Mutating a minibinder against a Dietzia DUF3846 domain-containing protein

The starting design was a 91-residue minibinder that sat on its target, a DUF3846 domain-containing protein from Dietzia, mainly through its first helix and first strand. All structures here were model-generated, and the effects on binding were computed from them, not measured.

Target sequence: MSNQATALVIAVDGTTWPVETQPHIHDLEDIYPLIGARRAEVLPVNPSLNRRPGPRLAAVLNGMALDFWYGRMSAYERPRNMAATVLAQALGADNAVLHGPVVLQAGNPETGDSLPLSAEALTLLQNEVGVITSIPEIVDGITESITAFHARGEDQS

Starting binder sequence: MLPRKKSDFHQEARAALRRFAEDHGFDADPDAIQVQRIFIDEDPDDPDREVFGLTAILYRPDGSSVEVSLVRPDGDPEFKVTAKPRPRRRR

Predicted starting complex, target first:
Amino acid sequence: MSNQATALVIAVDGTTWPVETQPHIHDLEDIYPLIGARRAEVLPVNPSLNRRPGPRLAAVLNGMALDFWYGRMSAYERPRNMAATVLAQALGADNAVLHGPVVLQAGNPETGDSLPLSAEALTLLQNEVGVITSIPEIVDGITESITAFHARGEDQS
Amino acid sequence: MLPRKKSDFHQEARAALRRFAEDHGFDADPDAIQVQRIFIDEDPDDPDREVFGLTAILYRPDGSSVEVSLVRPDGDPEFKVTAKPRPRRRR
Repeated sequence: MSNQATALVIAVDGTTWPVETQPHIHDLEDIYPLIGARRAEVLPVNPSLNRRPGPRLAAVLNGMALDFWYGRMSAYERPRNMAATVLAQALGADNAVLHGPVVLQAGNPETGDSLPLSAEALTLLQNEVGVITSIPEIVDGITESITAFHARGEDQS
Repeated sequence: MLPRKKSDFHQEARAALRRFAEDHGFDADPDAIQVQRIFIDEDPDDPDREVFGLTAILYRPDGSSVEVSLVRPDGDPEFKVTAKPRPRRRR
């Protein structure tokens, strides 16, 4: 009961897993290890009501934003997160380009409060990432982003 | 001491954005202030010191807009505010 998942990690390879955070107590200390950085950025997204999955996600979030947390890093320092980028753009963040591990949590857009995702939100979000990562062009993009990142790292020695 | 929450910075930053909007002729309605990103960075002079920032879009009555950045190193009393015009839509 007390160890329920409240956030969703989206890895750069498109895999997802729910995790427990305690946003009512602290938010940064839970987030930093998940994004692998102490330089963080939040993109708050209000789901678009004009196309799937926006209306269902908006209802489940009950007026809250979906916060995308990620490391404040260059493309040279972290590979692109294709799954999270496609998800953010599908929800209306048309110019989003995200790198590294991404963590999803709910957020109050007026107060800035970080809030837990419900079990319904977690399920819906994992299902949507699953749809995104079943698209062959996205799978190819994930592979290319990771390969290009490792090729740059090999040139540093 | 307990880490600061995003919401503490967010509320202070929104108050500063509203004051800036009022002083410079932008729409100060809370719904008209579009927060784009919130970030936590390192102080370039002290890597153990965090710098909190927020970027937002403010609109004038004629529909033109600026991107405003507010930055405050942890422990500083005031935000550093910078603003830059956004390109006008060409069509």

The binder's first strand paired with a target strand, with backbone hydrogen bonds running from binder Ile38 and Ile40 to target Val42 and Ala40, respectively. Its first helix lay against the target's Pro109 to Asp113 stretch, and the preceding loop reached target His24 and Ile25. Each design below was built on the best one so far, the incumbent, and compared with it. Mutations always refer to the binder.

1. Lys6→His changed a first-helix residue that formed a salt bridge with target Asp67, hydrogen-bonded to the Gly112 backbone and lay against Val42 and Trp69, while its own backbone bonded to Asp27. Predicted affinity for the target was reduced. Histidine kept only the Trp69 contact, and binder Lys5 lost its bond to target His24. A shorter, mostly neutral ring probably could not replace a long chain with a charged tip.

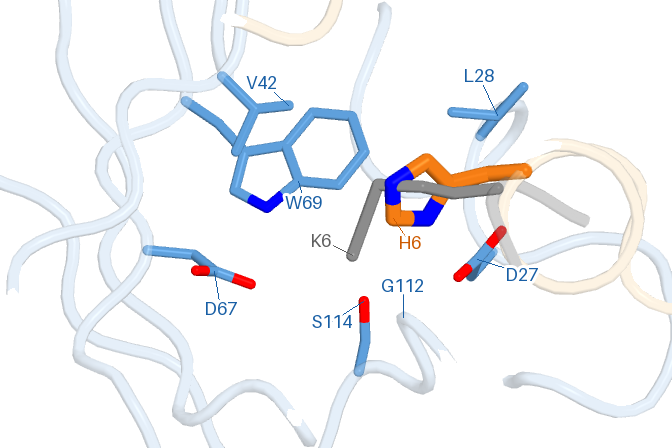
Lys6→His near target Asp67, Trp69 and Gly112, with the old side chain in gray, the new one in orange and target residues in blue. These views use one predicted model apiece and draw its polar contacts as dashes; the discussion ignores those that don't recur across predictions.

2. Arg37→Phe replaced a first-strand residue that lay along target Glu41, paired with its charge and hydrogen-bonded to Tyr70. Given this mutation, the model expected diminished binding. Phenylalanine still touched Glu41 but made neither polar interaction, suggesting that covering this acidic spot was no substitute for complementing it.

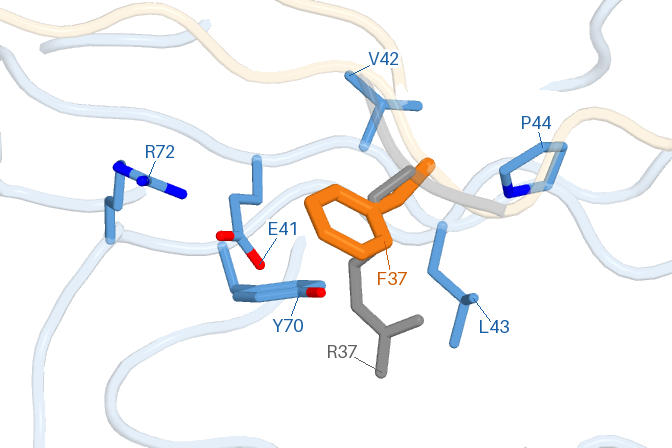
Arg37→Phe beside target Glu41, Leu43 and Tyr70.

3. His10→Lys altered a first-helix residue that hydrogen-bonded to the backbone of target Pro109 and rested on Thr111 and Gly112. The calculations indicated that it disfavored complex formation. The binder shifted, and Lys10 bonded to target Asp67 and Gly112, giving up Pro109 and Thr111. Binder Lys6 lost its own salt bridge to Asp67, so the new lysine seems to have taken over a partner that was already served.

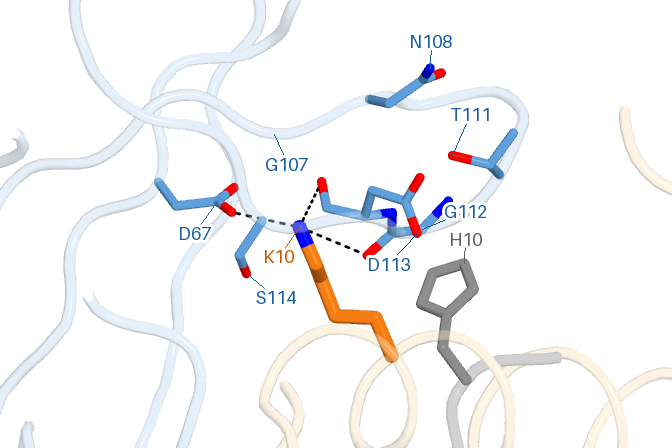
His10→Lys near target Asp67, Thr111 and Gly112.

4. His10→Tyr put a different side chain at the same site, where histidine met target Pro109, Thr111 and Gly112. Bearing this substitution, the binder was predicted to bind more strongly, and it became the incumbent. Tyrosine preserved the hydrogen bond to the Pro109 backbone and spread across the whole stretch from Pro109 to Gly112, now including Glu110. The larger ring probably helped by covering more of the turn while still offering a hydrogen bond donor.

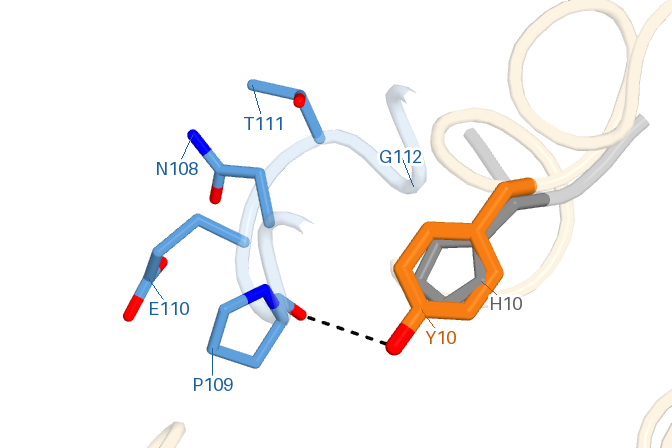
His10→Tyr against target Pro109, Glu110, Thr111 and Gly112.

5. Asp41→Ile swapped out a first-strand carboxylate that formed salt bridges with target Arg39 and Arg72. Carrying it, the binder was impaired in predicted binding relative to the incumbent. Isoleucine only grazed the arginines. Its branched shape suits a strand, but a hydrocarbon cannot balance positive charges, which was the likely cost.

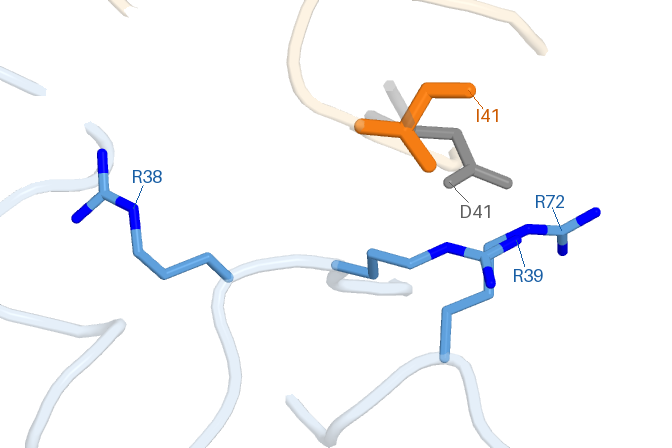
Asp41→Ile near target Arg38, Arg39 and Arg72.

6. Lys6→Pro removed the lysine that linked target Asp27, Val42, Asp67, Trp69 and Gly112. Computed affinity fell. Proline touched only target Leu28, and neighboring binder Lys5 lost its contacts with His24 and Asp27. Like histidine, proline lacked the reach and charge apparently needed here, and it also has no backbone NH to donate.

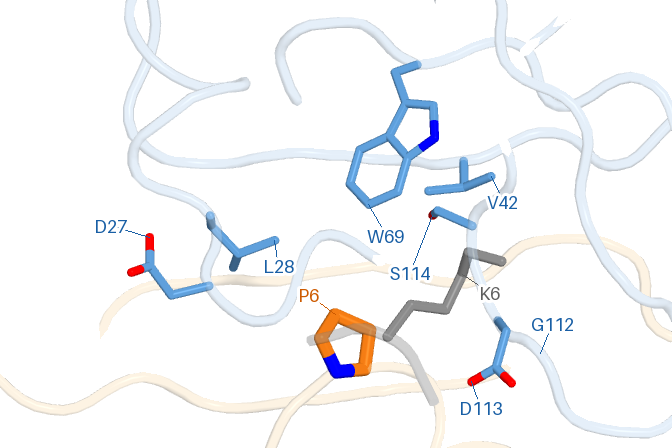
Lys6→Pro near target Asp27, Leu28, Trp69 and Gly112.

7. Ser7→Pro + Arg37→Leu + Phe39→Leu changed the helix and strand together. Ser7 had hydrogen-bonded to target Asp113, Arg37 had engaged Glu41, Leu43 and Tyr70, and Phe39 had lain against Glu41 and Arg72. The model expected greatly diminished binding. Pro7 touched target His26 instead of Asp113, Leu37 stayed against Glu41 and Leu43 without polar bonds, and Leu39 retained only Glu41. Lost polar interactions and a proline in the helix were plausible causes, but the blame could not be divided.

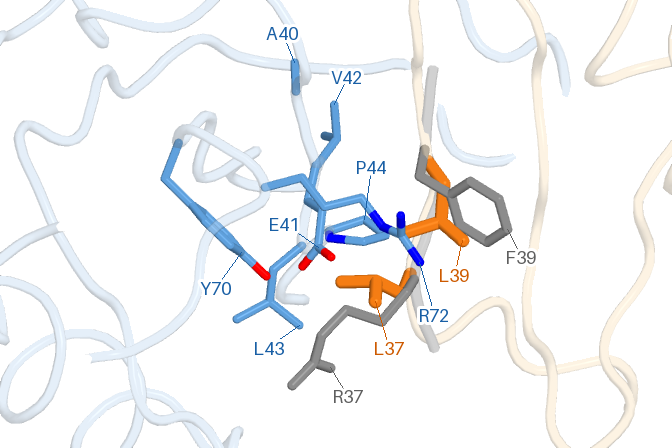
Arg37→Leu and Phe39→Leu beside target Glu41, Leu43, Tyr70 and Arg72.

8. Lys5→Ala + Lys6→Val + Arg37→Ile removed three positive charges. Lys5 had contacted target Asp27 and the His24 backbone, Lys6 had bridged to Asp67, and Arg37 had bonded to Glu41 and Tyr70. The calculations indicated that the combination disfavored the complex. Ala5 made no lasting contact, Val6 reached only target Leu28, and Ile37 kept just nonpolar contact with Glu41 and Leu43. This fitted the earlier losses at positions 6 and 37, without isolating any one mutation.

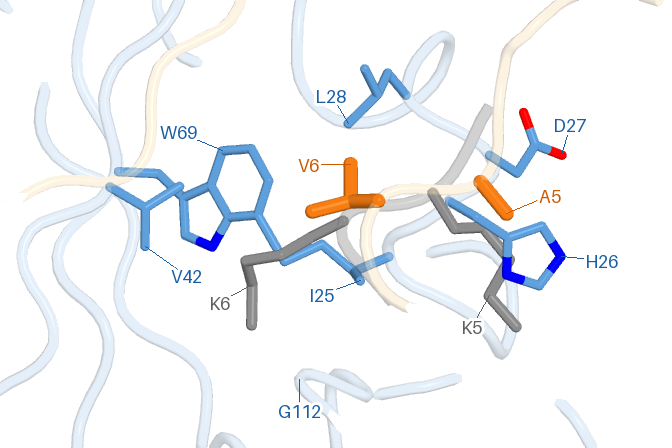
Lys6→Val and Lys5→Ala near target His26, Asp27, Leu28 and Trp69.

9. Lys5→Ala alone shortened the loop residue that touched target Asp27 and hydrogen-bonded to the His24 backbone. With this substitution, the binder was predicted to bind less strongly. Alanine had no consistent partner, and the backbone bond from binder Lys6 to target Asp27 also disappeared. The long, positive side chain may have helped hold this loop against the target.

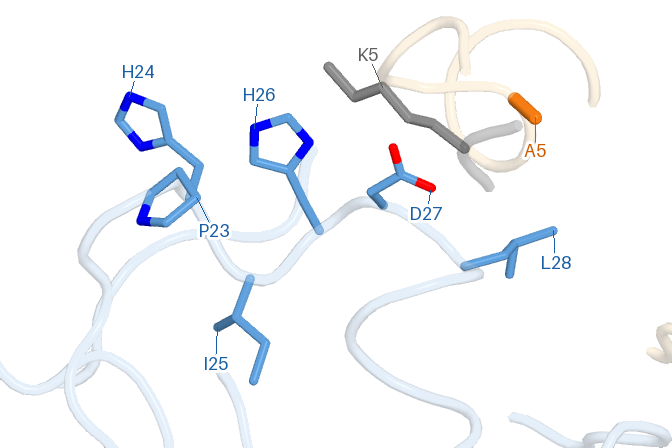
Lys5→Ala near target His24, Ile25, His26 and Asp27.

10. Phe39→Thr replaced the first-strand ring lying against target Glu41 and Arg72. Relative to the incumbent, predicted binding was about unchanged, so the mutation was not kept. Threonine reached both residues, suggesting that a ring was not required. Elsewhere, binder Ile40 gained contact with target Trp69 and binder Glu42 bridged to target Arg38, while binder Lys5 and Lys6 lost their bonds to His24 and Asp27. These shifts may have offset one another.

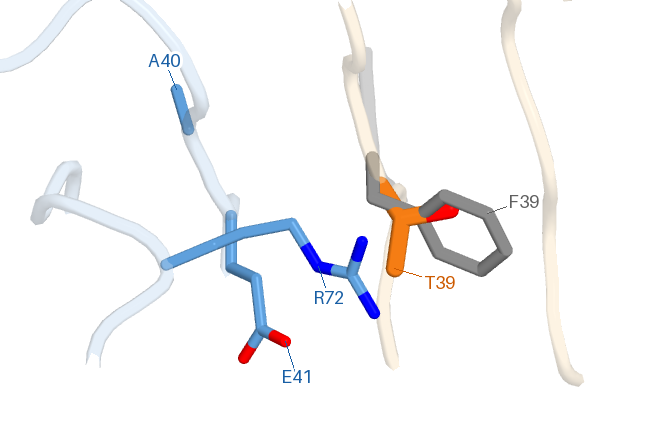
Phe39→Thr beside target Ala40, Glu41 and Arg72.

11. Asp41→Glu lengthened the acid that bridged target Arg39 and Arg72 by one methylene. Modelled affinity for the target dropped. Glutamate kept the salt bridge to Arg72 but missed Arg39. Taken with the isoleucine result, this suggested that both charge and length mattered, with the shorter aspartate placed to serve both arginines.

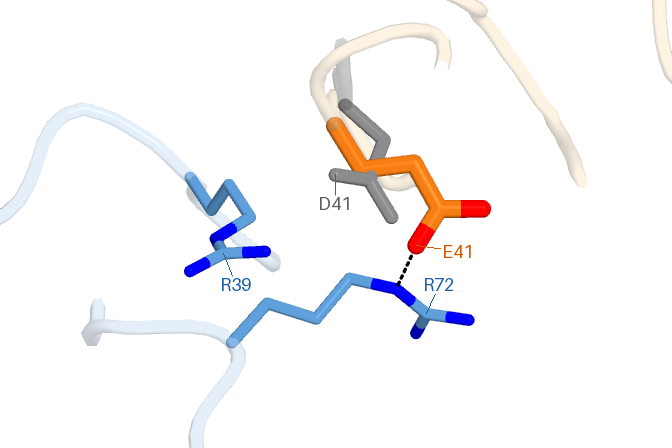
Asp41→Glu near target Arg39 and Arg72.

12. Glu50→Leu + Asp62→Ser + Pro73→Arg changed the second strand, a loop and the third strand. In the incumbent, Glu50 only brushed target Tyr32, and the other two had no regular target contact. The model expected improved binding, and all three mutations were carried forward in the new incumbent. Leu50 settled against target Leu28, while Ser62 and Arg73 stayed clear. Binder Ile40 gained contact with target Trp69 and a backbone hydrogen bond to Tyr32, and binder Glu42 extended the strand pairing to target Arg38. A nonpolar neighbor for Leu28 was a plausible benefit, as was a less negative binder facing an acidic target, but no mutation was tested alone.

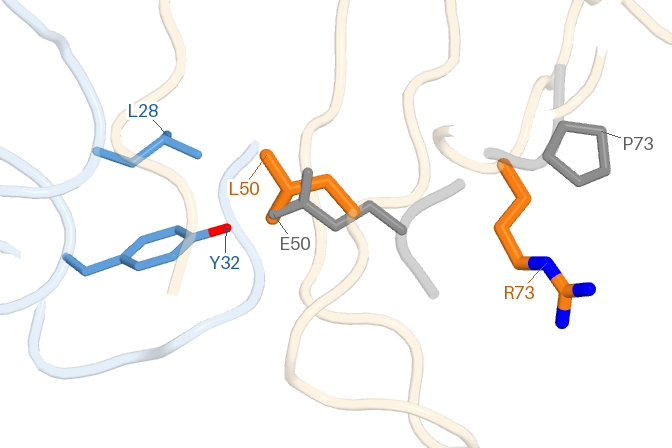
Glu50→Leu and Pro73→Arg, with target Leu28 and Tyr32.

13. Tyr10→Asp + Gln11→Ile + Arg37→Gln altered the ring covering target Pro109 to Gly112, the glutamine touching Thr111, and the arginine bonded to Glu41 and Tyr70. The calculations indicated that this strongly disfavored complex formation. Asp10 touched only Gly112, Ile11 stayed on Thr111, and Gln37 hydrogen-bonded to Glu41 but lost the salt bridge and Tyr70. The newly gained bonds to target Tyr32 and Arg38 also went. Losing both the ring and the positive charge probably hurt, though their shares were unknown.

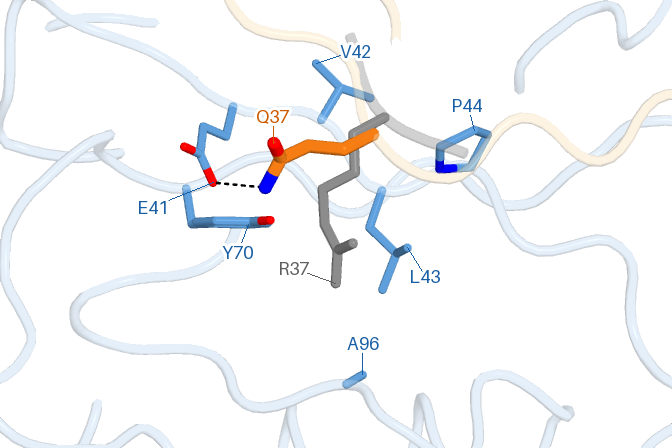
Arg37→Gln beside target Glu41, Leu43 and Tyr70.

14. Leu2→Ile changed an N-terminal loop residue with no persistent target contact. Bearing it, the binder was predicted to bind with essentially unchanged strength, and the incumbent stayed. Isoleucine also remained off the target, so exchanging these isomers presumably left the interface little to respond to.

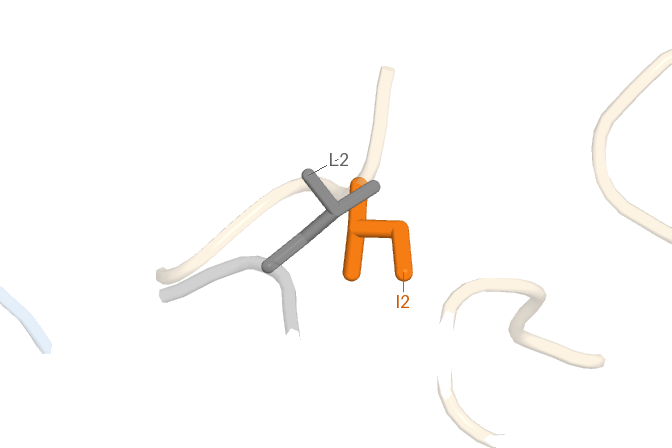
Leu2→Ile, with no target residue close enough to be drawn.

15. Phe26→Tyr added a hydroxyl to a loop residue that did not engage the target. In computed binding, this design was about level with the incumbent and was not adopted. Tyr26 found no target partner either, likely because it sat too far away for the hydroxyl to matter.

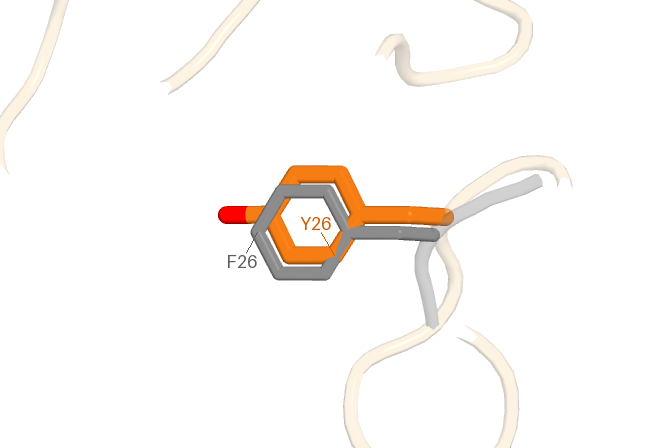
Phe26→Tyr, with no target residue within drawing range.

16. Ile40→Val + Glu42→Gly + Arg90→Trp changed the first strand and the tail. Ile40 had nestled against target Leu28 and Trp69, with backbone bonds to Ala40 and Tyr32. Glu42 had touched Tyr32 and held Arg38 by both backbone and charge, while Arg90 only skimmed Asn95. Predicted affinity was greatly reduced. Val40 kept Leu28 and Ala40 but lost Trp69 and Tyr32, Gly42 scarcely reached Arg38, and Trp90 made no stable contact. Less nonpolar bulk and a flexible glycine may have loosened the strand, although the mutations were not separated.

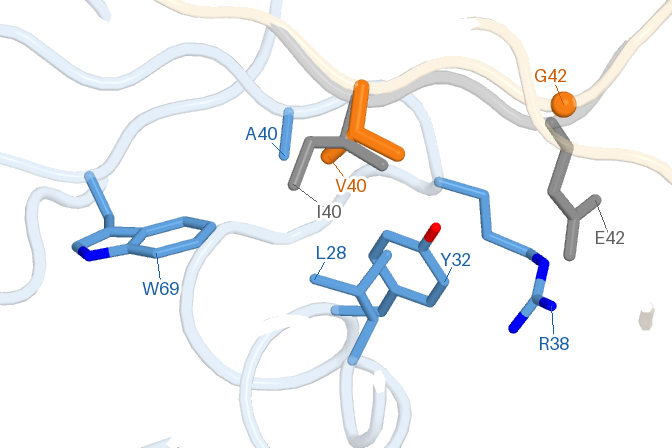
Ile40→Val and Glu42→Gly near target Leu28, Tyr32, Arg38, Ala40 and Trp69.

The best overall was design 12, carrying His10→Tyr + Glu50→Leu + Asp62→Ser + Pro73→Arg. It was predicted to bind far better than the starting design, with a confidently modelled interface.

Final binder sequence: MLPRKKSDFYQEARAALRRFAEDHGFDADPDAIQVQRIFIDEDPDDPDRLVFGLTAILYRPSGSSVEVSLVRRDGDPEFKVTAKPRPRRRR

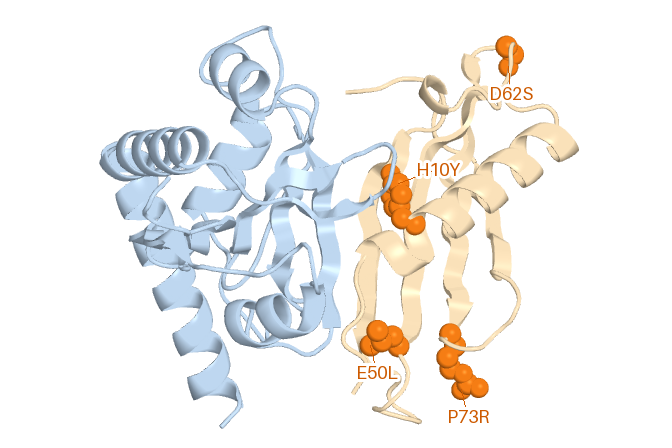
The final complex, with the target in pale blue, the binder in pale orange and side chains that differ from the start as orange spheres.

For this target, the predictions favored a paired strand with well-placed charges: binder Arg37 for target Glu41 and Tyr70, and binder Asp41 for target Arg39 and Arg72. At the helix end, they favored long, positive lysines at binder positions 5 and 6, the latter reaching target Asp67, and tyrosine at position 10 to cover target Pro109 to Gly112 while bonding to its backbone.

Support came only from combined mutations for nonpolar Ile40 and Leu50 around target Leu28, Glu42 against target Arg38, and Ser7 against target Asp113. Binder position 39 tolerated threonine, and positions 2 and 26 accepted conservative swaps without predicted gain. The predictions argued against trading the charged anchors for neutral side chains, lengthening Asp41, or placing a lysine at position 10 where it could compete with Lys6.